# Side-chain replacements in a minibinder against a lytic polysaccharide monooxygenase

The site on this Polyporaceae lytic polysaccharide monooxygenase poses a mixed chemical problem: short strands with exposed backbone groups lie beside proline-rich loops, and charged side chains sit among aromatic ones. A binder must satisfy the polar groups while covering an irregular nonpolar surface. All structures and binding effects described here are inferred by computation, not observed.

Target sequence: MVLVASLTFAAFAFGLCSHGASVTEKAHLVTRASEFTPEPVNGTTLVPGSTFPFSYQPSDSCHGCFSPISVYLSTSPPTAVDITSSGELANGTFVAFLGDFDIPNCGFPLPGGNPPPPPSELLTPTLAIADGTTLYFSVVETFLQCPPIGQTEFGLYTITVTYA

Starting binder sequence: LRVKRYNVNGNEIRFVLESDDGEIVRIAVDLEGYDVEDAEDMAELISIAIAAGEIVLEERRRRRRRQ

Modelled complex:
């Protein structure tokens, strides 16, 4: 399947034309796909009391069809020593906990259904910090059943955001 | 562009695509009417994602040449 660069139309398939079969199929394909960006991006302003977009792309996981994640704001960047054995940041290392989620990660339906996707937005809490403060938005991802012995491993993803 | 990885997220399948020079393009494809366990459907979804990704990549490269 090939799509011409000038897409918003019935390409060279002539708009309309000719029964529209080719046009309809190409138009259908164009409207079905879009670019997405993981969110929030570095430098996003978080406004207390308002939501911000959230879209996390899971890493390759060890043999599991979903990845548990936990999501935080902190005033210092977390490091691996801050992650507890349960996949959480240690108390005192973050200023806000934004939620736990399961990220589907294998492209197949699970028996009994896939977990629901995470919310597309998260709420910025009101914090006792100054406007313009840089915060660190972090996701701890848990990898279950990793070779060779089925051990649990963690990933840490961190970006900077600005508290409005 | 080749598929580096993908996952199903709600009513869409999200592909991470990579070019020969390592540039990443992320494409979400609506799953309505498709079954990801069906090999022909999955091949079509991948083809859709690659076609969309090449358009995105060409547009990015065009913008960089104009700057």
């Amino acid at each position: 399947m090939v799509l011409v660069a000038s897409l918003t139309f019935a390409a060279f398939a002539f708009g309309l034309c000719s029964h529209g079969a080719s046009v309809t199929e190409k138009a259908h394909l164009v409207t079905r796909a879009s670019e997405f960006t993981p969110e929030p991006v570095n430098g996003t302003t978080l406004v207390p009391g308002s939501t911000f977009p959230f879209s996390y792309q899971p890493s390759d996981s060890c043999h599991g069809c979903f990845s548990p994640i936990s999501v935080y704001l902190s005033t210092s960047p977390p490091t691996a020593v801050d992650i507890t054995s349960s996949g959480e940041l240690a108390n005192g290392t973050f200023v806000a906990f934004l939620g736990d989620f399961d990220i589907p990660n294998c492209g197949f339906p699970l028996p009994g259904g896939n977990p629901p996707p995470p919310p597309s937005e998260l709420l910025t809490p009101t914090l006792a910090i100054a406007d313009g403060t840089t915060l660190y938005f972090s996701v701890v991802e848990t990898f279950l059943q990793c070779p060779p012995i089925g051990q649990t491993e963690f990933g840490l993803y961190t970006i900077t955001v600005t508290y409005a | 562009l080749r598929v580096k990885r993908y996952n199903v997220n709600g009513n869409e399948i999200r592909f991470v695509l990579e070019s020969d020079d390592g540039e990443i393009v992320r494409i979400a494809v609506d799953l309505e009417g498709y079954d990801v366990e069906d090999a022909e459907d999955m091949a079509e979804l991948i083809s859709i994602a690659i076609a969309a990704g090449e358009i995105v990549l060409e547009e990015r490269r065009r913008r960089r040449r104009r700057q």

The 67-residue binder presents three strands and a helix. Its third strand pairs with the target backbone at Arg32, Ser34 and Phe36, while its first lies near the target's Gln57, Pro58 and Pro104. Each variant is compared with the parent, the best design up to that point.

## 1. N9M/A28R/E37I

This variant ranks higher than the starting design and becomes the parent. In the binder's first strand, Asn9 only grazes the target's Pro117 and Pro118, whereas Met9 packs against Ile103 and Pro118. In the third strand, Arg28 keeps the backbone pairing with target Ser34, adds a hydrogen bond to it and reaches Phe36. Loop residue Ile37 makes no persistent contact, although Glu37 lay against target Pro109. The gain cannot be assigned to any one replacement.

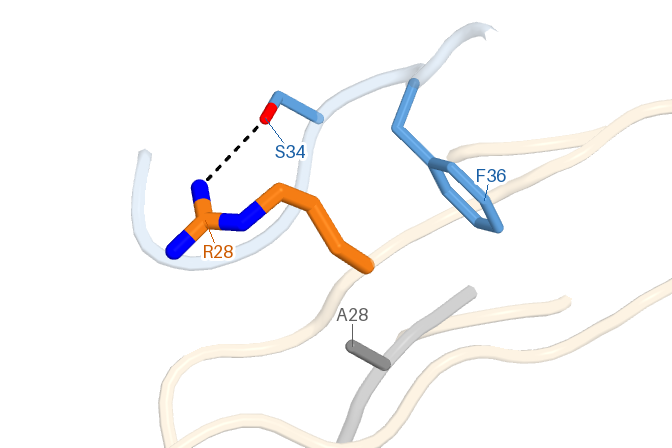
A28R beside target Ser34 and Phe36, with the old side chain in gray, the new one in orange and target residues in blue. The close-ups each come from a single predicted structure, whose polar contacts are dashed; the text counts only contacts that most of the models share.

## 2. R60A

The modelled interface deteriorates sharply. Arg60, on the binder's helix, forms a salt bridge with target Glu35. Alanine has neither the charge nor the reach to do so, and the variant finds no reliable pose.

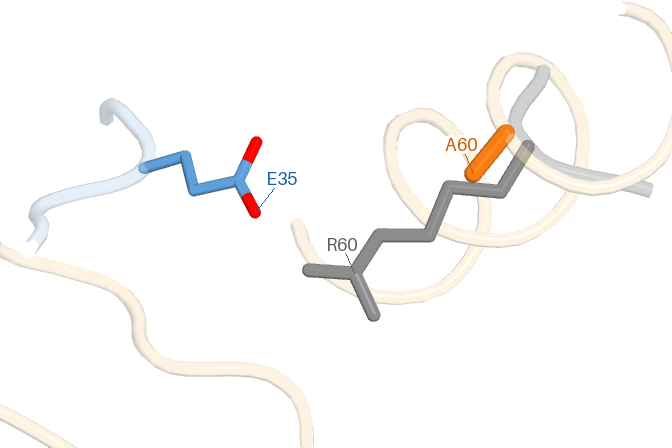
R60A, overlaid on the parent's pose, with target Glu35.

## 3. M9D

By the model, M9D is far less likely to bind. No dependable pose remains once the methionine lying against target Ile103 and Pro118 becomes aspartate. A carboxylate is probably too costly to strip of water in these nonpolar surroundings.

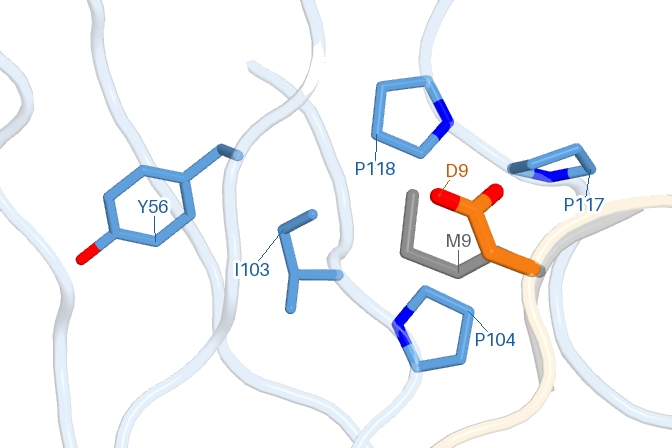
M9D among target Tyr56, Ile103, Pro104, Pro117 and Pro118.

## 4. I37W

The variant ranks far lower. The binder's Ile37 has no stable target contact in this parent, so lost contacts do not explain why Trp37 leaves the pose uncertain. The indole may be too bulky for this loop.

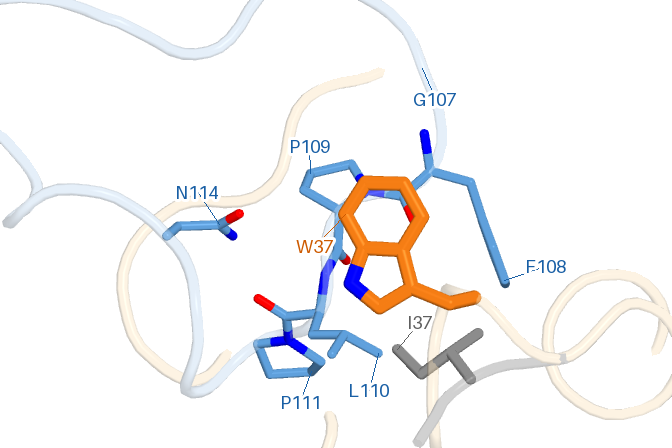
I37W, overlaid on the parent's pose, near target Phe108, Pro109 and Pro111.

## 5. R26E

Reversing this charge makes binding much less likely, by the model. Arg26, in the binder's third strand, pairs with the backbone of target Phe36 and packs against Phe36 and Pro38. Glutamate yields no credible pose, perhaps because a short anion cannot replace a long cationic side chain beside an aromatic ring.

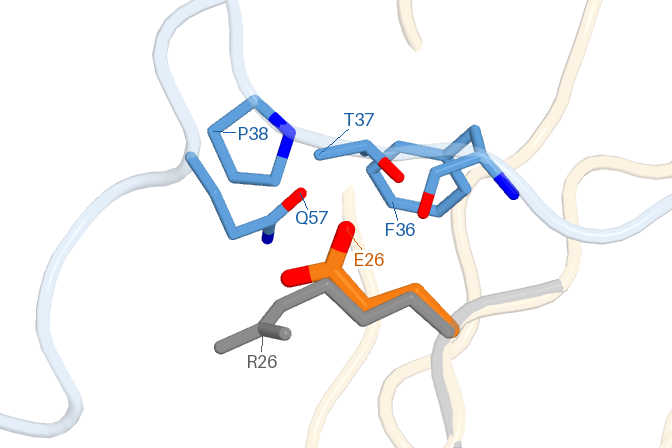
R26E, overlaid on the parent's pose, with target Phe36, Pro38 and Gln57.

## 6. I48F

I48F ranks lower than the parent. On the binder's helix, Ile48 just brushes target Ala33, while Phe48 packs against Thr31, Arg32 and Ala33. However, the binder's first strand loses hydrogen bonds from Tyr6 and Asn7 to the target backbone at Gly107 and Pro104, respectively. The added bulk may disturb the fit elsewhere.

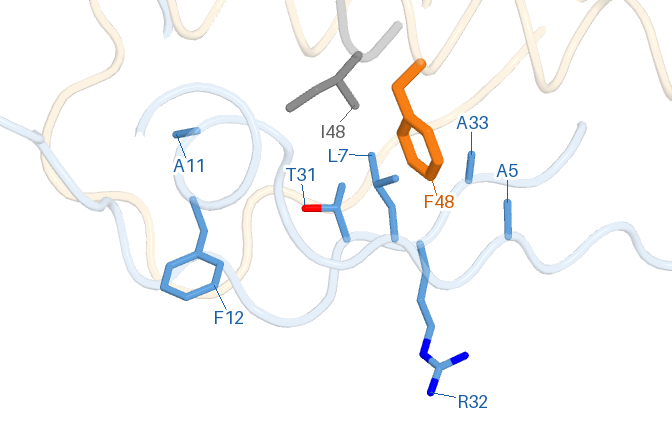
I48F with nearby target residues, including Thr31, Arg32 and Ala33.

## 7. N7F

The modelled interface improves greatly, and N7F is carried forward. Asn7, in the binder's first strand, hydrogen-bonds to target Gln57 and the Pro104 backbone. Phe7 gives up those bonds but packs against Phe36, Tyr56, Gln57, Pro58, Ile103 and Asn105, apparently filling a pocket between separate target segments. The neighbouring binder residue Val8 also gains backbone pairing with Pro104, so that part of the target keeps a polar partner.

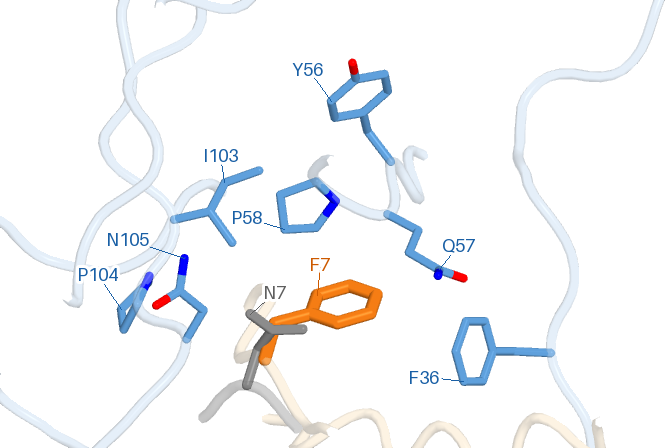
N7F among target Phe36, Tyr56, Gln57, Pro58, Ile103, Pro104 and Asn105.

## 8. R28K

With lysine here the design ranks higher, giving a new parent. The binder's Lys28 retains the backbone pairing with target Ser34 and the packing on Phe36, but lacks arginine's additional hydrogen bond to Ser34. That bond is evidently dispensable, though the contacts do not explain the gain.

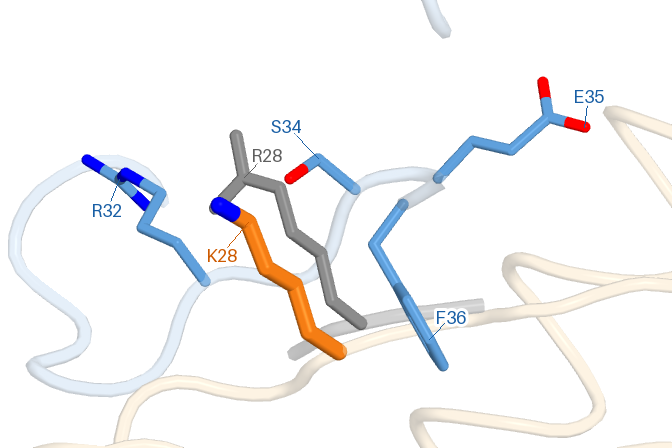
R28K with target Arg32, Ser34, Glu35 and Phe36.

## 9. D30Y

This replacement ranks far lower. Like Asp30, Tyr30 in the binder's third strand pairs with the backbone of target Arg32, and it adds packing on that residue. The pose shifts, however: binder Phe7 loses target Phe36, and binder Tyr6 loses its packing on Cys106 and its hydrogen bond to Gly107. New contacts along the first strand apparently fail to compensate.

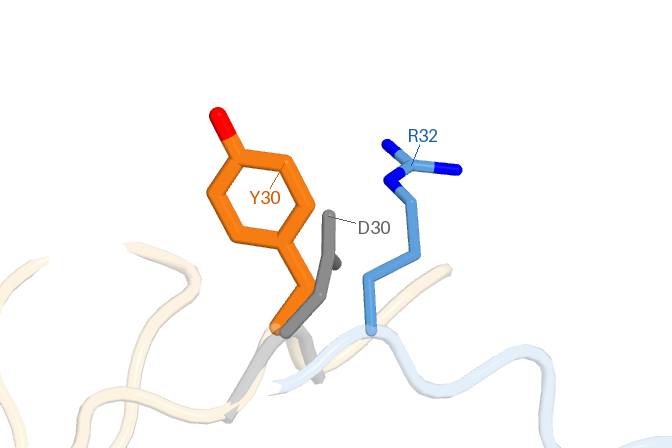
D30Y beside target Arg32, with the parent overlaid on the variant's pose.

## 10. R5Y

The modelled interface deteriorates severely. In the binder's first strand, Arg5 hydrogen-bonds to the backbone of target Pro58 and Ser59 and rests against Asp60. Tyrosine gives no trustworthy pose, plausibly because it lacks both the positive charge and the multiple donors of a guanidinium group.

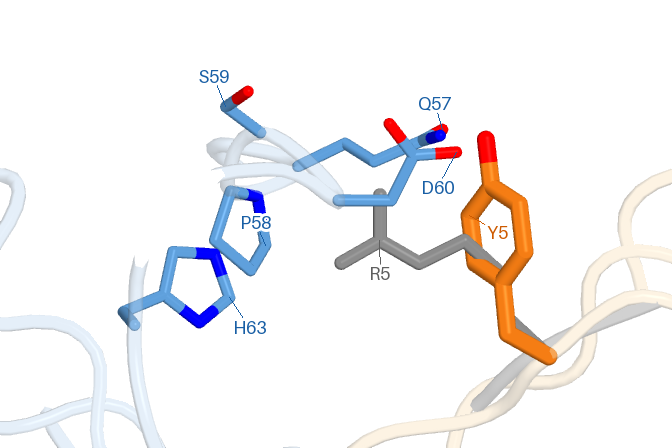
R5Y, overlaid on the parent's pose, near target Pro58, Ser59 and Asp60.

## 11. R60V

R60V is much less likely to bind, by the model. Val60 makes no lasting target contact, the salt bridge to target Glu35 disappears, and the binder's Tyr6, Phe7 and Ile13 each lose some packing. Together with R60A, this suggests that the ion pair helps seat the whole binder.

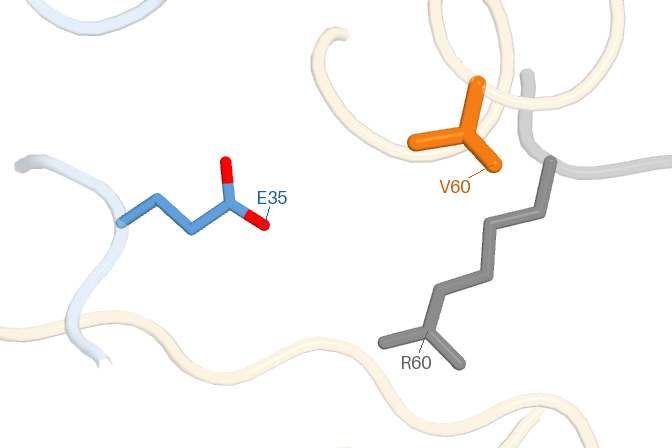
R60V opposite target Glu35.

## 12. R26I

The variant falls far below the parent in rank. Here binder Arg26 pairs with and packs on target Phe36 and also hydrogen-bonds to Gln57. Isoleucine leaves no well-defined pose. Since glutamate also fares poorly, the position seems to need arginine's reach, charge or donors; nonpolar bulk is not enough.

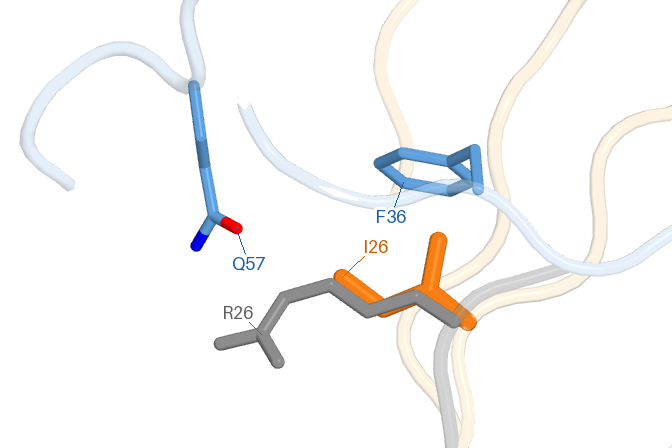
R26I, overlaid on the parent's pose, with target Phe36 and Gln57.

## 13. Y6A/I27R/D30K

This combination ranks far lower, and its pose cannot be placed reliably. Ala6 removes the ring from a binder residue that contacts target Cys106 and Gly107. Arg27 replaces an isoleucine packed on target Ser34 and Glu35, and Lys30 puts a positive charge near target Arg32. Any of these could contribute.

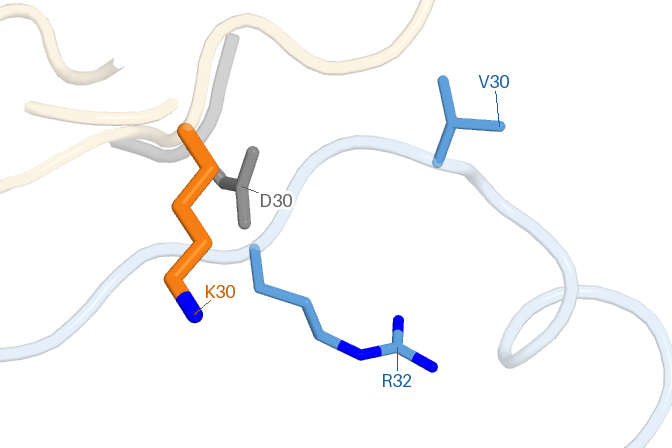
D30K, overlaid on the parent's pose, with target Val30 and Arg32.

## 14. Y6W/V16L/A39L

The ranking is essentially unchanged, and the parent is retained. Binder Trp6 spreads over target Asn105, Cys106, Gly107 and Pro109 but lacks Tyr6's hydrogen bond to Gly107. In the second strand, Leu16 packs on target Gln57, which Val16 only grazes. On the helix, Leu39 meets target Phe108 as Ala39 does. Binder Ile13 loses target Pro109, and the extra bulk brings no net benefit.

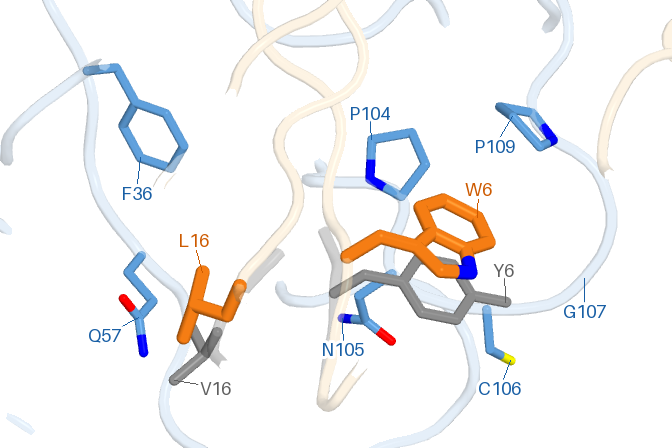
Y6W and V16L with nearby target residues, including Gln57, Asn105, Cys106, Gly107 and Pro109.

## 15. N11G

The modelled interface neither improves nor deteriorates appreciably, so the parent stands. Asn11, in a binder loop, has only a glancing contact with target Pro111, and Gly11 has no consistent one. This side chain appears to contribute little.

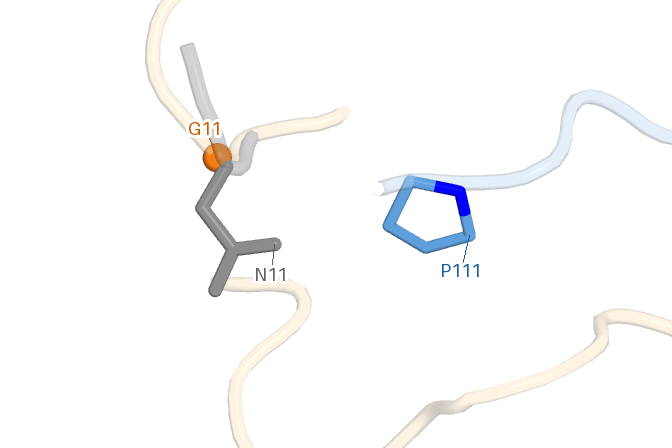
N11G near target Pro111.

## 16. M9L

M9L is about as likely to bind as the parent, by the model, and is not carried forward. Binder Met9 now packs on target Phe54, Ser55 and Pro118; Leu9 packs on Ser55, Ile103 and Pro118. Given the result with aspartate, nonpolar character seems to matter more than exact shape.

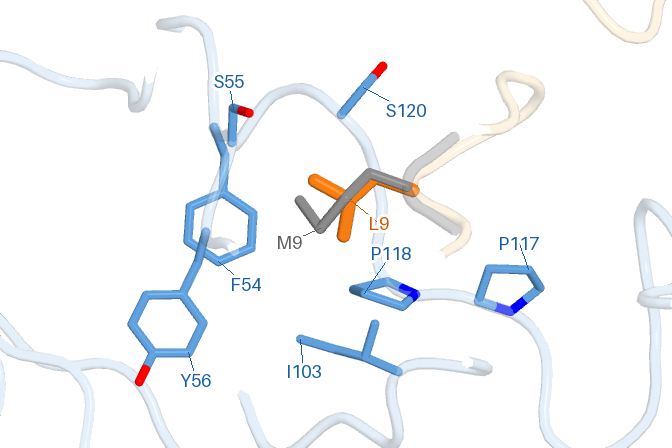
M9L among target Phe54, Ser55, Ile103, Pro117 and Pro118.

## 17. I48W

The design ranks much lower with tryptophan. Binder Trp48 reaches target Leu29 in place of isoleucine's light touch on Ala33, while binder Phe7 loses target Phe36 and Ile103. As with I48F, a large ring on the helix appears to gain local packing at the first strand's expense.

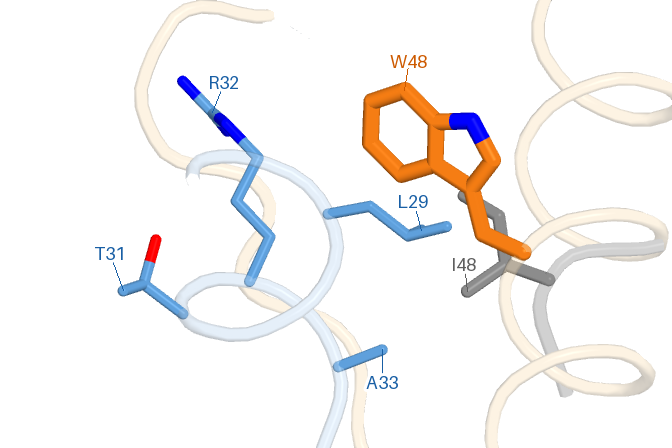
I48W near target Leu29, Thr31, Arg32 and Ala33.

## 18. D30N/A39Y/M42W

This variant ranks about level with the parent, which is kept. Binder Asn30 preserves the pairing with target Arg32 and adds a hydrogen bond from its backbone. On the helix, Tyr39 and Trp42 contact target Phe108 as their predecessors do, and Trp42 also reaches Pro109, while binder Leu31 loses target Pro111. At least in this combination, position 30 needs no negative charge.

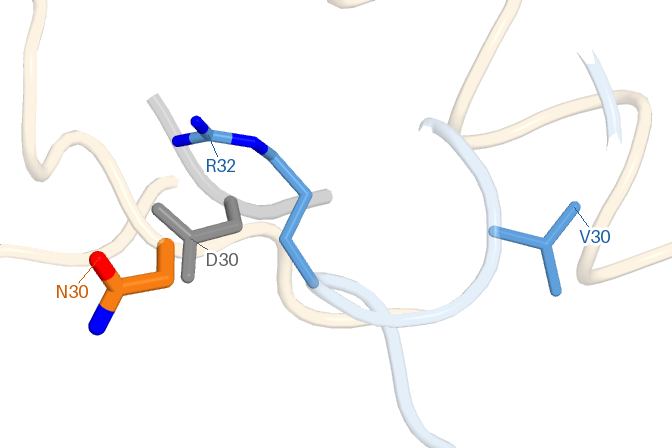
D30N with target Val30 and Arg32.

## What the predictions favor

The best design is variant 8, which carries N7F/N9M/A28K/E37I. It ranks far above the starting design, and its interface is predicted with confidence.

Final binder sequence: LRVKRYFVMGNEIRFVLESDDGEIVRIKVDLEGYDVIDAEDMAELISIAIAAGEIVLEERRRRRRRQ

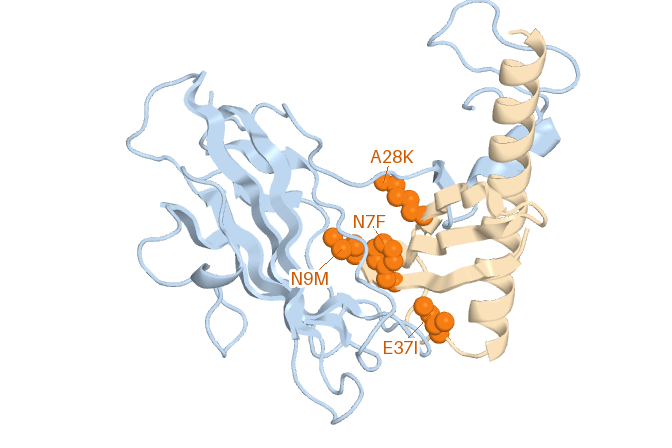
The final complex, with the target in pale blue, the binder in pale orange and side chains that differ from the start as orange spheres.

The predictions favor a binder that pairs its third strand with the target backbone at Arg32, Ser34 and Phe36, and its first strand with Pro104. On the first strand, they favor phenylalanine at position 7, in the pocket lined by target Phe36, Tyr56, Pro58 and Ile103, and methionine or leucine at 9, against target Pro118. Three binder arginines appear to anchor the interface: Arg5 at the target's Pro58–Asp60 loop, Arg26 at Phe36 and Gln57, and Arg60 at Glu35. Lysine is preferred to arginine at binder position 28, and a small polar residue seems to suit position 30.

The predictions disfavor replacing those arginines, placing an acid at binder position 9, or introducing large aromatic rings at 30, 37 or 48. Added packing is not enough in itself, particularly where it costs the first strand its contacts with the target.